The target is a response regulator receiver domain-containing protein from Puniceibacterium sediminis.

Target sequence: MYWSTKDFMAAPEFNCLVIEDTVVDRMIMKSVLTKLGRSCDVTFALSLADARVKLSERSYAIIFLDNALPDGNGADFVLELAAHKIWKNTPVVMVTDFPSPFMYAKAKAQNVVAIWTKEQFDWAAVNALFAKYVGGARRGA

Starting minibinder sequence: SKEEILEMLKPLLEKIKKFQKEHGGSNSPAVIKQRIKFARTFLRIIRLFKEDEEMEREEEEEERSEDEEN

Predicted complex (target, then binder):
């Protein structure tokens, strides 16, 4: 992993929540996230129930959300996030093997900032996302 | 690292073996879709391996250049 001393010292620690039940997918996502030029604390939730616990315990800069989870689907959870007084403010990226028109429709009106295939979850895409939504994400336009 | 990549391959191969044993004779749409997911996951791991090899080559080239300047 590459970093500059200035980025390391000056950058605020930020947290990502990754909601993914599959071991291999979590390992891949962790590998990508640890290659960023900025310090990123990655928390995993293995189910929607686990995600609610994690979200109640601390705030996160971004949520990466798989659609297929053991206790429900991510697209419905997006609606729950959007209705929550606090959690509605956290950007959500949906990460899925097979994006569907229903998923796009459910996500469009809420805090979902992207819908990616799992292949699109890579170093470059995540780095660009963080530049836009972490550190400077409050600038609006 | 190469160790992380091998750790990813192990559980993937175990899932593929189990799936093939349970569904190997089927061509249902659901089984085909799962085979596609396995293939895509495997390719994602290969991509990470290639990136790790490129980083190692770049590090070796940097070390060699520094040694030559001394």
């Amino acid at each position: 992993m590459y970093w500059s001393t200035k980025d390391f010292m000056a950058a605020p620690e930020f947290n990502c929540l990754v909601i993914e039940d599959t071991v291999v997918d979590r390992m891949i996502m962790k590998s990508v996230l640890t290659k960023l030029g900025r310090s990123c604390d990655v928390t995993f939730a293995l189910s929607l129930a686990d995600a609610r616990v994690k979200l109640s315990e601390r705030s996160y800069a971004i949520i990466f959300l798989d659609n297929a989870l053991p206790d429900g689907n991510g697209a419905d959870f997006v609606l729950e996030l959007a209705a929550h007084k606090i959690w509605k403010n956290t950007p959500v990226v949906m990460v899925t093997d097979f994006p569907s028109p229903f998923m796009y429709a459910k996500a469009k009106a809420q805090n979902v900032v992207a819908i990616w295939t799992k292949e699109q979850f890579d170093w470059a895409a995540v780095n660009a996302l963080f530049a836009k939504y972490v550190g400077g994400a409050r600038r609006g336009a | 690292s190469k160790e992380e990549i091998l750790e990813m391959l192990k559980p993937l191969l175990e899932k593929i073996k189990k799936f093939q044993k349970e569904h190997g004779g089927s061509n249902s749409p659901a089984v085909i879709k799962q085979r596609i997911k396995f293939a895509r996951t495997f390719l994602r791991i290969i991509r990470l391996f290639k990136e790790d090899e490129e980083m190692e080559r770049e590090e070796e080239e940097e070390e060699r250049s520094e040694d030559e300047e001394n």

All structures and binding outcomes described here are computed predictions, and none comes from a laboratory measurement.

## Variant 1: D52I

The first mutation is D52I, in the binder's second helix, and in silico its affinity falls far below that of the starting design. D52 forms a salt bridge with target K35, a pairing of opposite charges that isoleucine cannot make. The variant cannot be placed reliably on the target, so there are no new contacts to inspect, and the lost charge is only a possible cause. The starting sequence remains the working design.

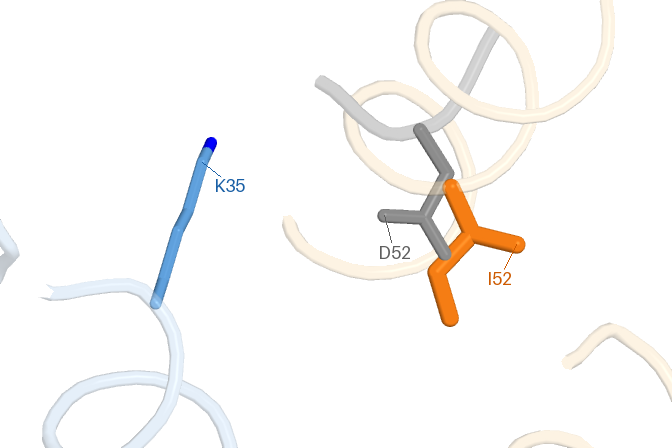
D52I beside target K35, with the old side chain in gray, the new one in orange and the target in blue. These views use one predicted model apiece and draw its polar contacts as dashes; a bond that most other predictions lack is treated as absent in the text.

## Variant 2: E4A

For binding to the target, E4A in the first helix is predicted to be inconsequential. Neither the glutamate nor the alanine holds a lasting contact with the target in this comparison, so shortening the side chain has little to disturb. The working design keeps E4.

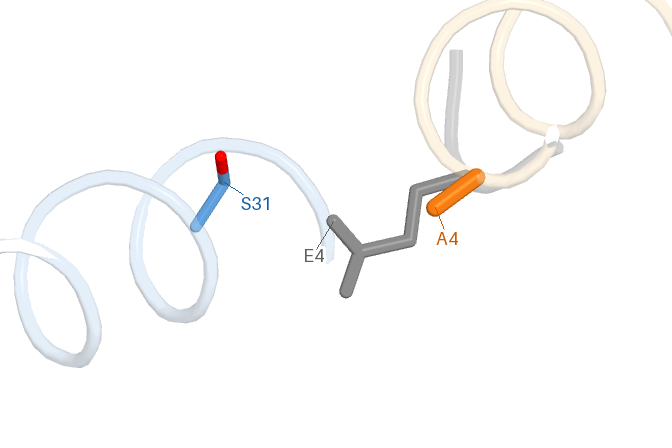
The binder's E4A mutation, shown with target S31.

## Variant 3: K15M

K15M, further along the first helix, is predicted to make the binder more potent at binding the target. The lysine only grazes target T22, whereas the methionine packs against it. Methionine has a similar reach but no charge to keep hydrated, which probably lets it settle against the nonpolar part of the threonine. K15M joins the working design.

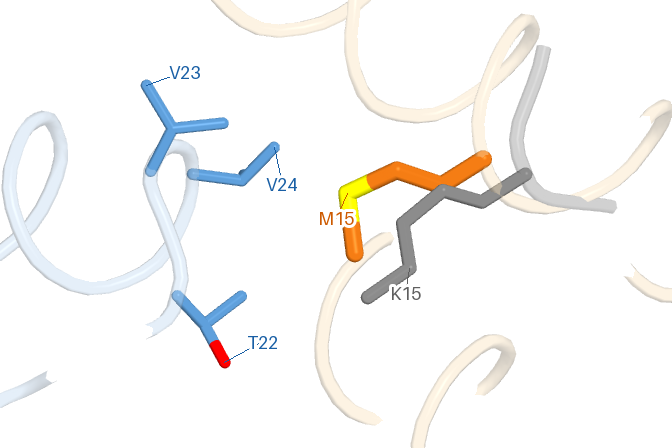
K15M with target T22, V23 and V24.

## Variant 4: M55R

With M55R in the second helix, predicted affinity is essentially unaltered. M55 makes only glancing contact with target K35 and W123, and the arginine brings a positive charge close to the positive K35. That looks unfavorable, but both side chains are long and flexible, and water may screen the repulsion. M55 stays.

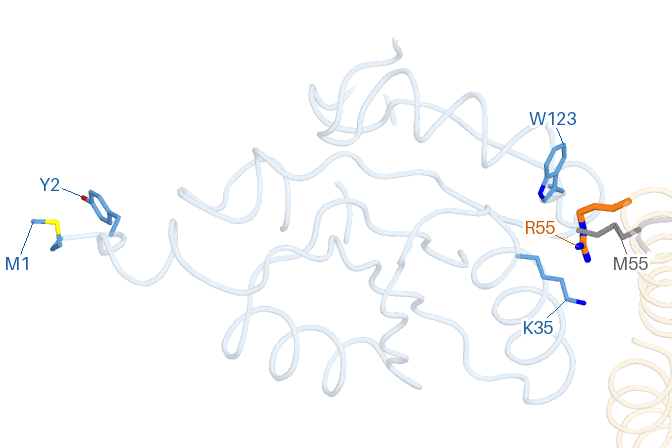
M55R with target M1, Y2, K35 and W123.

## Variant 5: R40H and L48I

This variant combines R40H and L48I in the second helix, and its computed affinity declines sharply relative to the working design. R40 hydrogen-bonds to the backbone of target D97, forms a salt bridge with target E119 and packs against both. The shorter, mostly neutral histidine just brushes E119.

L48 rests against target I28 and W123, and isoleucine keeps only the I28 contact. Losing the arginine's network looks like the greater cost, but the mutations are not tested separately. Neither is kept.

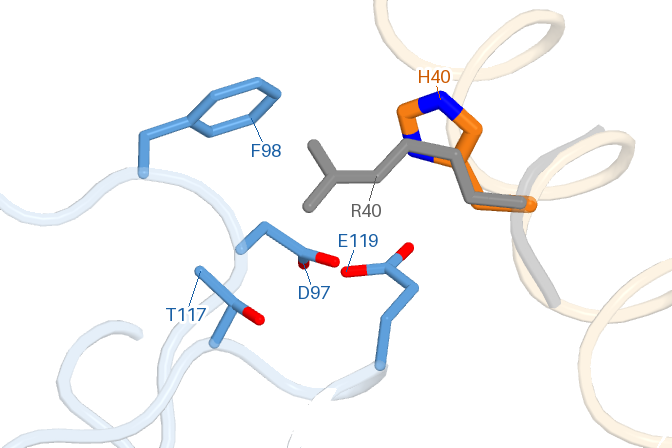
R40H with target D97, F98, T117 and E119.

## Variant 6: P11A and K37R

Together, P11A in the first helix and K37R in the second are predicted to benefit binding. P11 packs against target V24, while alanine lightly touches target V24 and M27, and the binder's M15 gains packing against V24. R37 does what the lysine did, lying against target D97 and F98 and forming a salt bridge with D97.

Removing a proline may let the helix adopt a more regular shape, and arginine's flat, charged tip may suit a site with both an acid and an aromatic ring. Either could account for the gain, and both enter the working design.

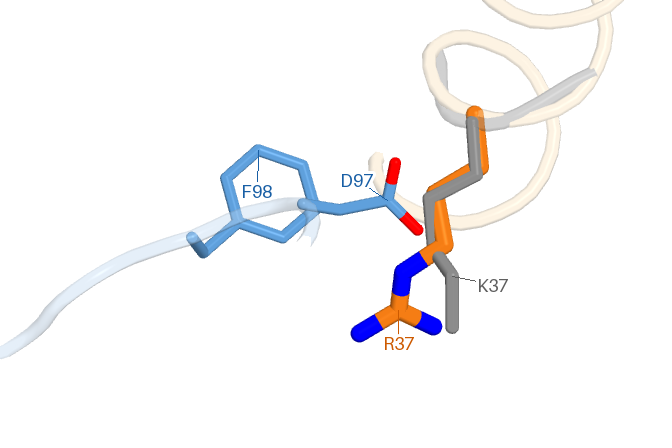
K37R with target D97 and F98.

## Variant 7: R40K and D52I

Pairing R40K with D52I in the second helix is predicted to leave the binder less potent at binding. Lysine preserves the charge at position 40, yet it only skims target D97, F98 and E119, without the arginine's backbone hydrogen bond or salt bridge. I52 packs against target K35 in place of the former charge pair.

Either loss could contribute. The contacts do not explain why the decline is milder than for D52I alone, though the working design has changed since then. Both mutations are dropped.

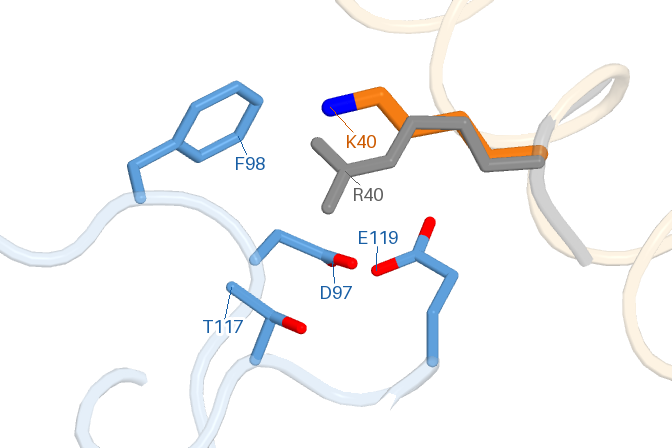
R40K with target D97, F98, T117 and E119.

## Variant 8: E7A and V31S

For E7A in the first helix with V31S in the second, modelled affinity is about the same. Position 7 grazes target M27 with either side chain, and position 31 has no persistent target contact before or after. A salt bridge that the binder's E4 now makes with target K35 in the working design disappears at no evident cost. The pair is not carried forward.

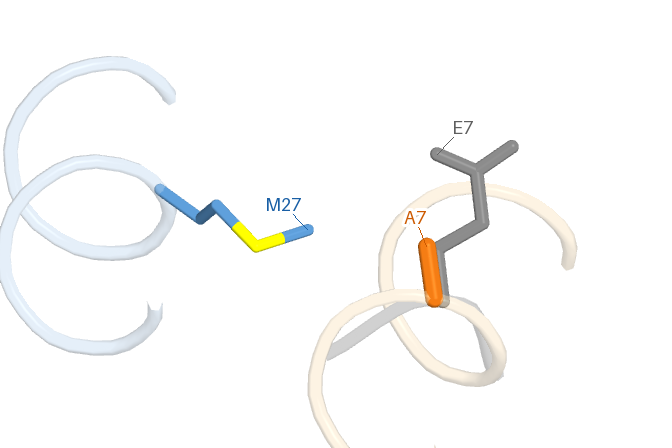
E7A with target M27.

## Variant 9: M8R

In silico, the M8R variant's affinity drops far below that of the working design. M8, in the first helix, lies against the hydrophobic side chains of target M27 and I28. With arginine there, no dependable bound arrangement emerges. A reasonable inference is that this nonpolar patch offers a charged group nothing in exchange for the water it would have to shed. M8 is retained.

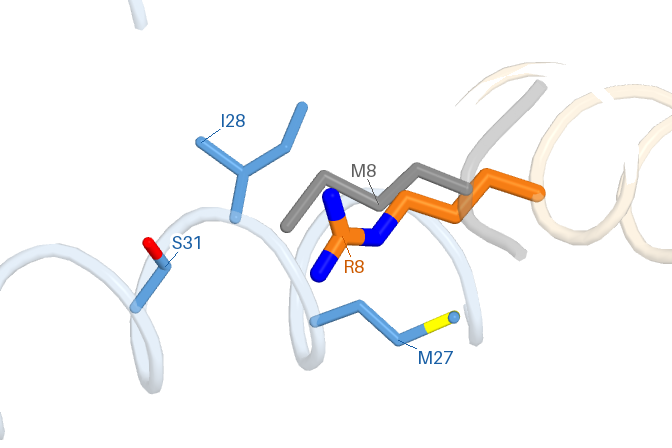
M8R with target M27, I28 and S31.

## Variant 10: E7A

On its own, E7A is predicted to have little consequence for binding. As in variant 8, alanine stays at the fringe of target M27, just as glutamate does, and the bridge from binder E4 to target K35 is lost. Neither that bridge nor the E7 side chain appears to contribute much. The working design is unchanged.

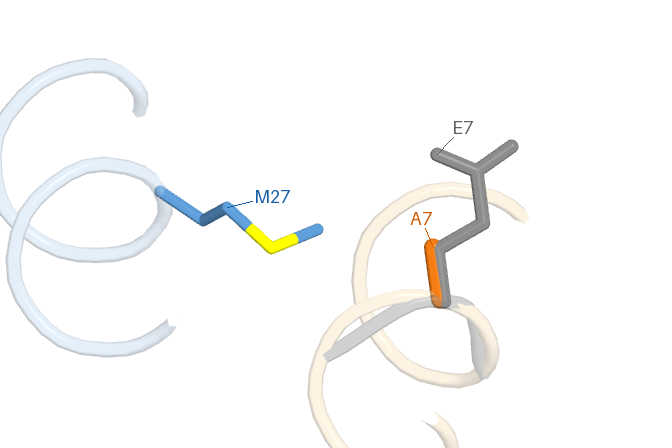
The E7A mutation beside target M27.

## Variant 11: M15V and R47Y

M15V in the first helix and R47Y in the second are expected to make the binder bind less strongly. M15 packs against target T22 and V24, but the shorter valine only just reaches target V23 and V24. R47 hydrogen-bonds to the backbone of target E119 and both packs and forms a salt bridge with target D122. Tyrosine retains only a faint contact with D122.

The binder's A11 gains packing against target M27, apparently too little to compensate. Since both mutated sites lose contacts, the decline cannot be assigned to just one, and neither mutation is kept.

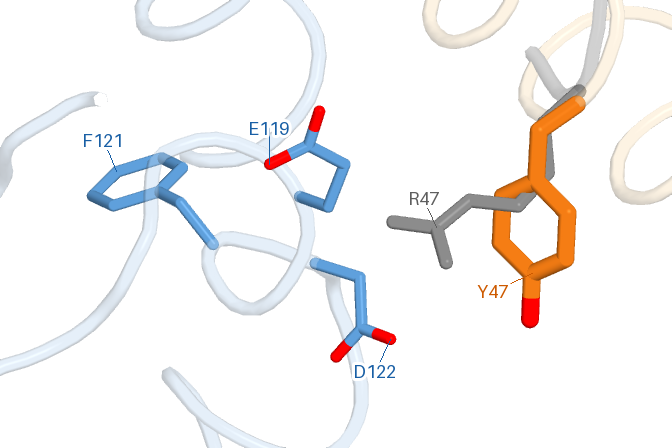
R47Y with target E119, F121 and D122.

## Variant 12: E7D and M8L

With E7D and M8L, neighbors in the first helix, predicted affinity is compromised. Their own contacts offer little explanation: D7 still brushes target M27, and L8 still packs against target M27 and I28. Elsewhere, the binder's T41 loses its packing against target V24.

Branched leucine may seat the helices differently from flexible methionine, or aspartate may weaken the helix, as it generally favors that structure less than glutamate does. The working design keeps E7 and M8.

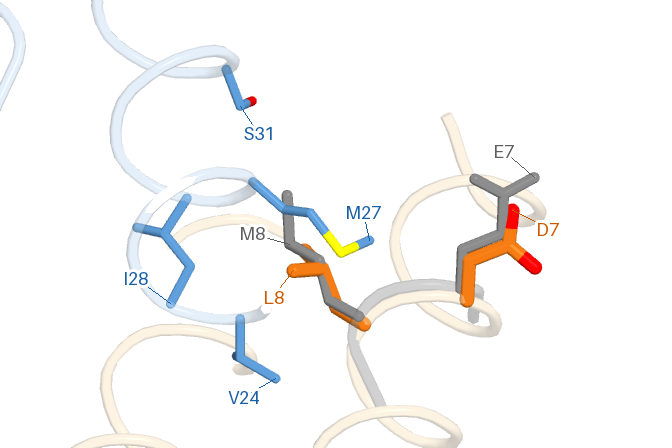
M8L and E7D with target V24, M27, I28 and S31.

## Variant 13: S1G

The computed affinity of the S1G variant, altered at the binder's N-terminus, is on par with the working design. Serine has a marginal contact with target K35, and glycine makes no steady contact at all. The bridge from binder E4 to target K35 again vanishes without a clear penalty. S1G is not adopted.

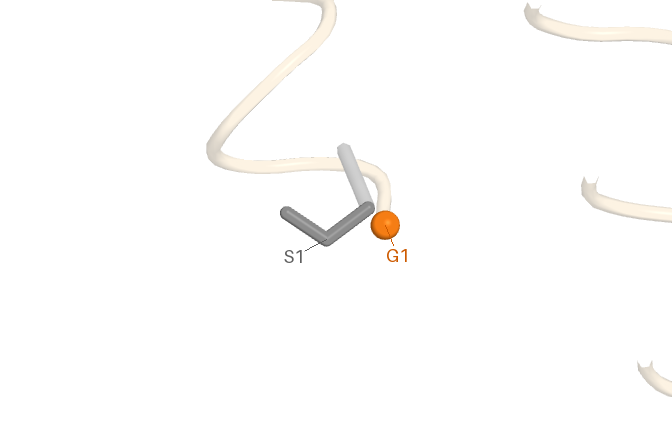
S1G, with no target residue near enough to draw.

## Variant 14: L13Q

L13Q, in the first helix, is predicted to make little difference to binding. Neither leucine nor glutamine engages the target in a sustained way, which probably explains why a switch from hydrophobic to polar is tolerated here. L13 stays.

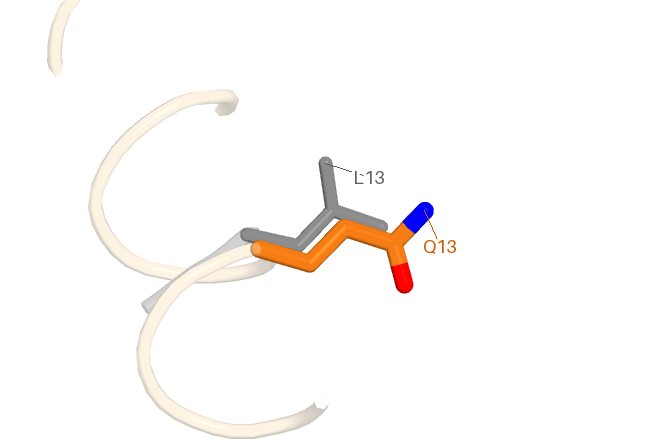
L13Q, with no target residue close enough to appear.

## Variant 15: E60R

E60R, late in the second helix, is expected to leave the binder about equally potent at binding. The mutation reverses a charge, but neither side chain has a stable partner on the target. Although the binder meets several acidic target residues, extra positive charge away from those contacts seems to bring no benefit. E60 is retained.

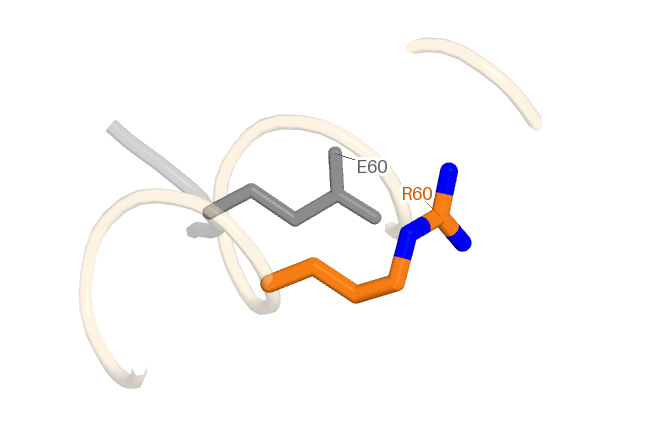
E60R, with no target residue within drawing range.

## Variant 16: A11V

For A11V in the first helix, predicted affinity is effectively unchanged. Alanine lightly touches target V24 and M27, whereas the larger valine packs against M27, as the binder's E7 now does too. The bridge from binder E4 to target K35 is lost. Because that loss seems harmless in earlier variants, the simplest reading is that the added packing is also worth little. A11 remains.

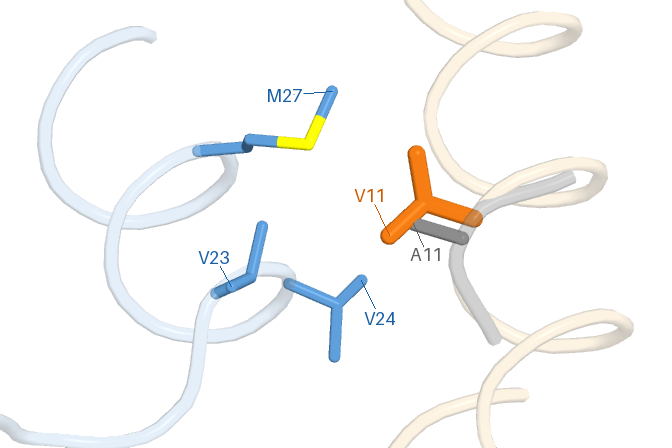
A11V with target V23, V24 and M27.

## Variant 17: R40Y and E51R

With R40Y and E51R in the second helix, affinity declines in silico relative to the working design. Tyrosine packs against target E119 but gives up the arginine's salt bridge there and its contacts with target D97. R51 lies against target W123, which E51 only grazes, and the binder's L48 also gains packing against that tryptophan.

The added packing plausibly fails to repay the polar interactions lost at position 40, although the paired mutations leave that unproven. Neither is carried forward.

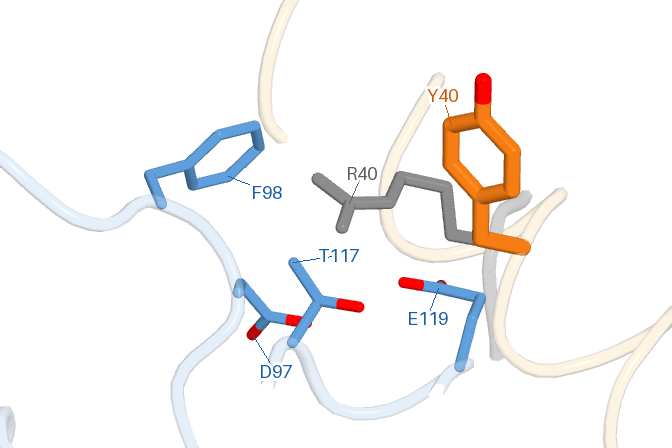
R40Y with target D97, F98, T117 and E119.

## Variant 18: R44K

R44K, in the second helix, is predicted to harm binding. R44 forms a salt bridge with target D25 and packs against target I28, K118 and E119. Lysine keeps the I28 contact but loses the bridge, instead hydrogen-bonding to the backbone of target E119 and F121.

The effect spreads along the binder: R40 stops packing against target D97, and R47 loses its hydrogen bond to the target E119 backbone and its bridge to target D122. This suggests that R44 helps position its neighbors in a way that charge alone cannot. R44 stays.

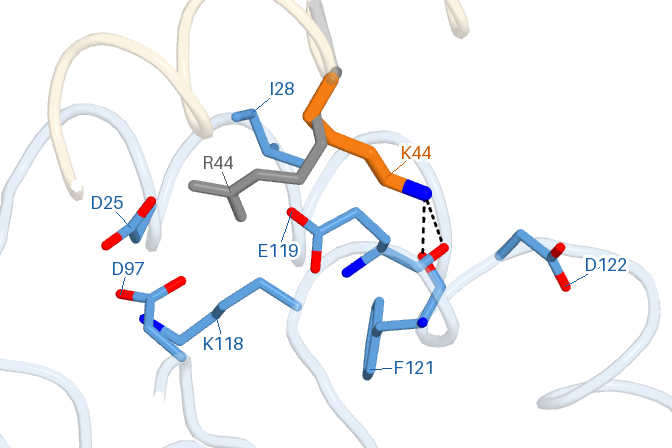
R44K with target D25, I28, D97, K118, E119, F121 and D122.

## Variant 19: R40H and R47Y

Combining R40H and R47Y in the second helix is predicted to make the binder far less potent at binding. Histidine manages a hydrogen bond to target E119 but lacks the arginine's salt bridge and its hold on target D97. Tyrosine scarcely reaches target D122, forfeiting that bridge and the hydrogen bond to the E119 backbone. The bridge from binder E4 to target K35 also goes.

Removing both arginines from this acidic surface probably explains the large decline, though their separate shares are unknown. The pair is not kept.

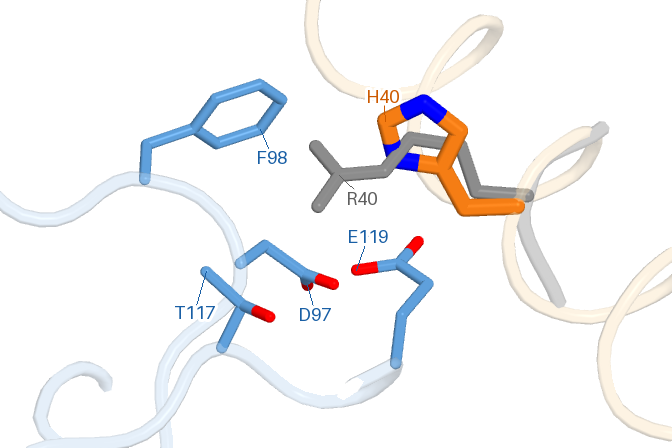
R40H shown with target D97, F98, T117 and E119.

## The final design

The best design overall is variant 6, which carries P11A, K15M and K37R. It is predicted to bind far better than the starting design, and its interface is modelled with confidence.

Final sequence: SKEEILEMLKALLEMIKKFQKEHGGSNSPAVIKQRIRFARTFLRIIRLFKEDEEMEREEEEEERSEDEEN

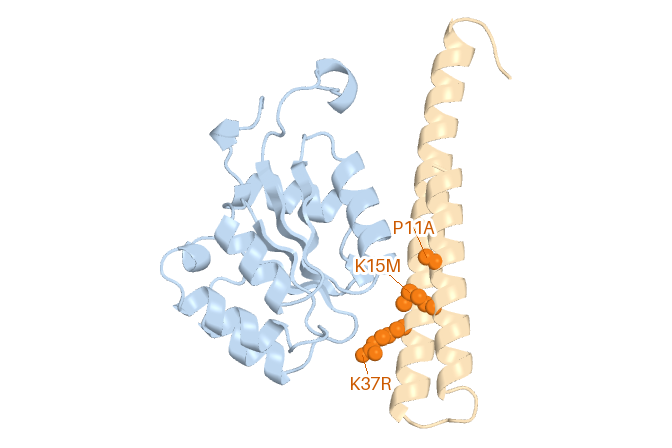
The whole final complex, with the target in pale blue, the binder in pale orange and the side chains that differ from the start as orange spheres.

## What this target wants from a binder

The predictions favor a row of arginines along the binder's second helix, facing the target's acidic residues. Binder R37 pairs with target D97, R40 with target E119, R44 with target D25 and R47 with target D122. Arginine's reach and broad hydrogen-bonding tip appear to matter beyond its charge. The evidence is cleanest at position 44, since the others change only alongside a second mutation. An acidic side chain at binder position 52, opposite target K35, is also favored.

On the first helix, the predictions favor long, flexible, nonpolar side chains: M8 against target M27 and I28, and M15 against target T22 and V24. Alanine and valine serve about equally at binder position 11. Further modelled packing joins binder K33 to target F98, T41 to target V24 and I45 to target I28, though these positions are untested. Binder M55 rests against target W123 in the final complex, but tolerates arginine in an earlier background.

The mutations tried at binder positions 1, 4, 13, 31 and 60, along with E7A, make little predicted difference. The changes to avoid are a charge at position 8, isoleucine in place of D52 and replacement of the interface arginines. Even conservative swaps deserve care, since both R44K and the E7D and M8L pair lower predicted affinity.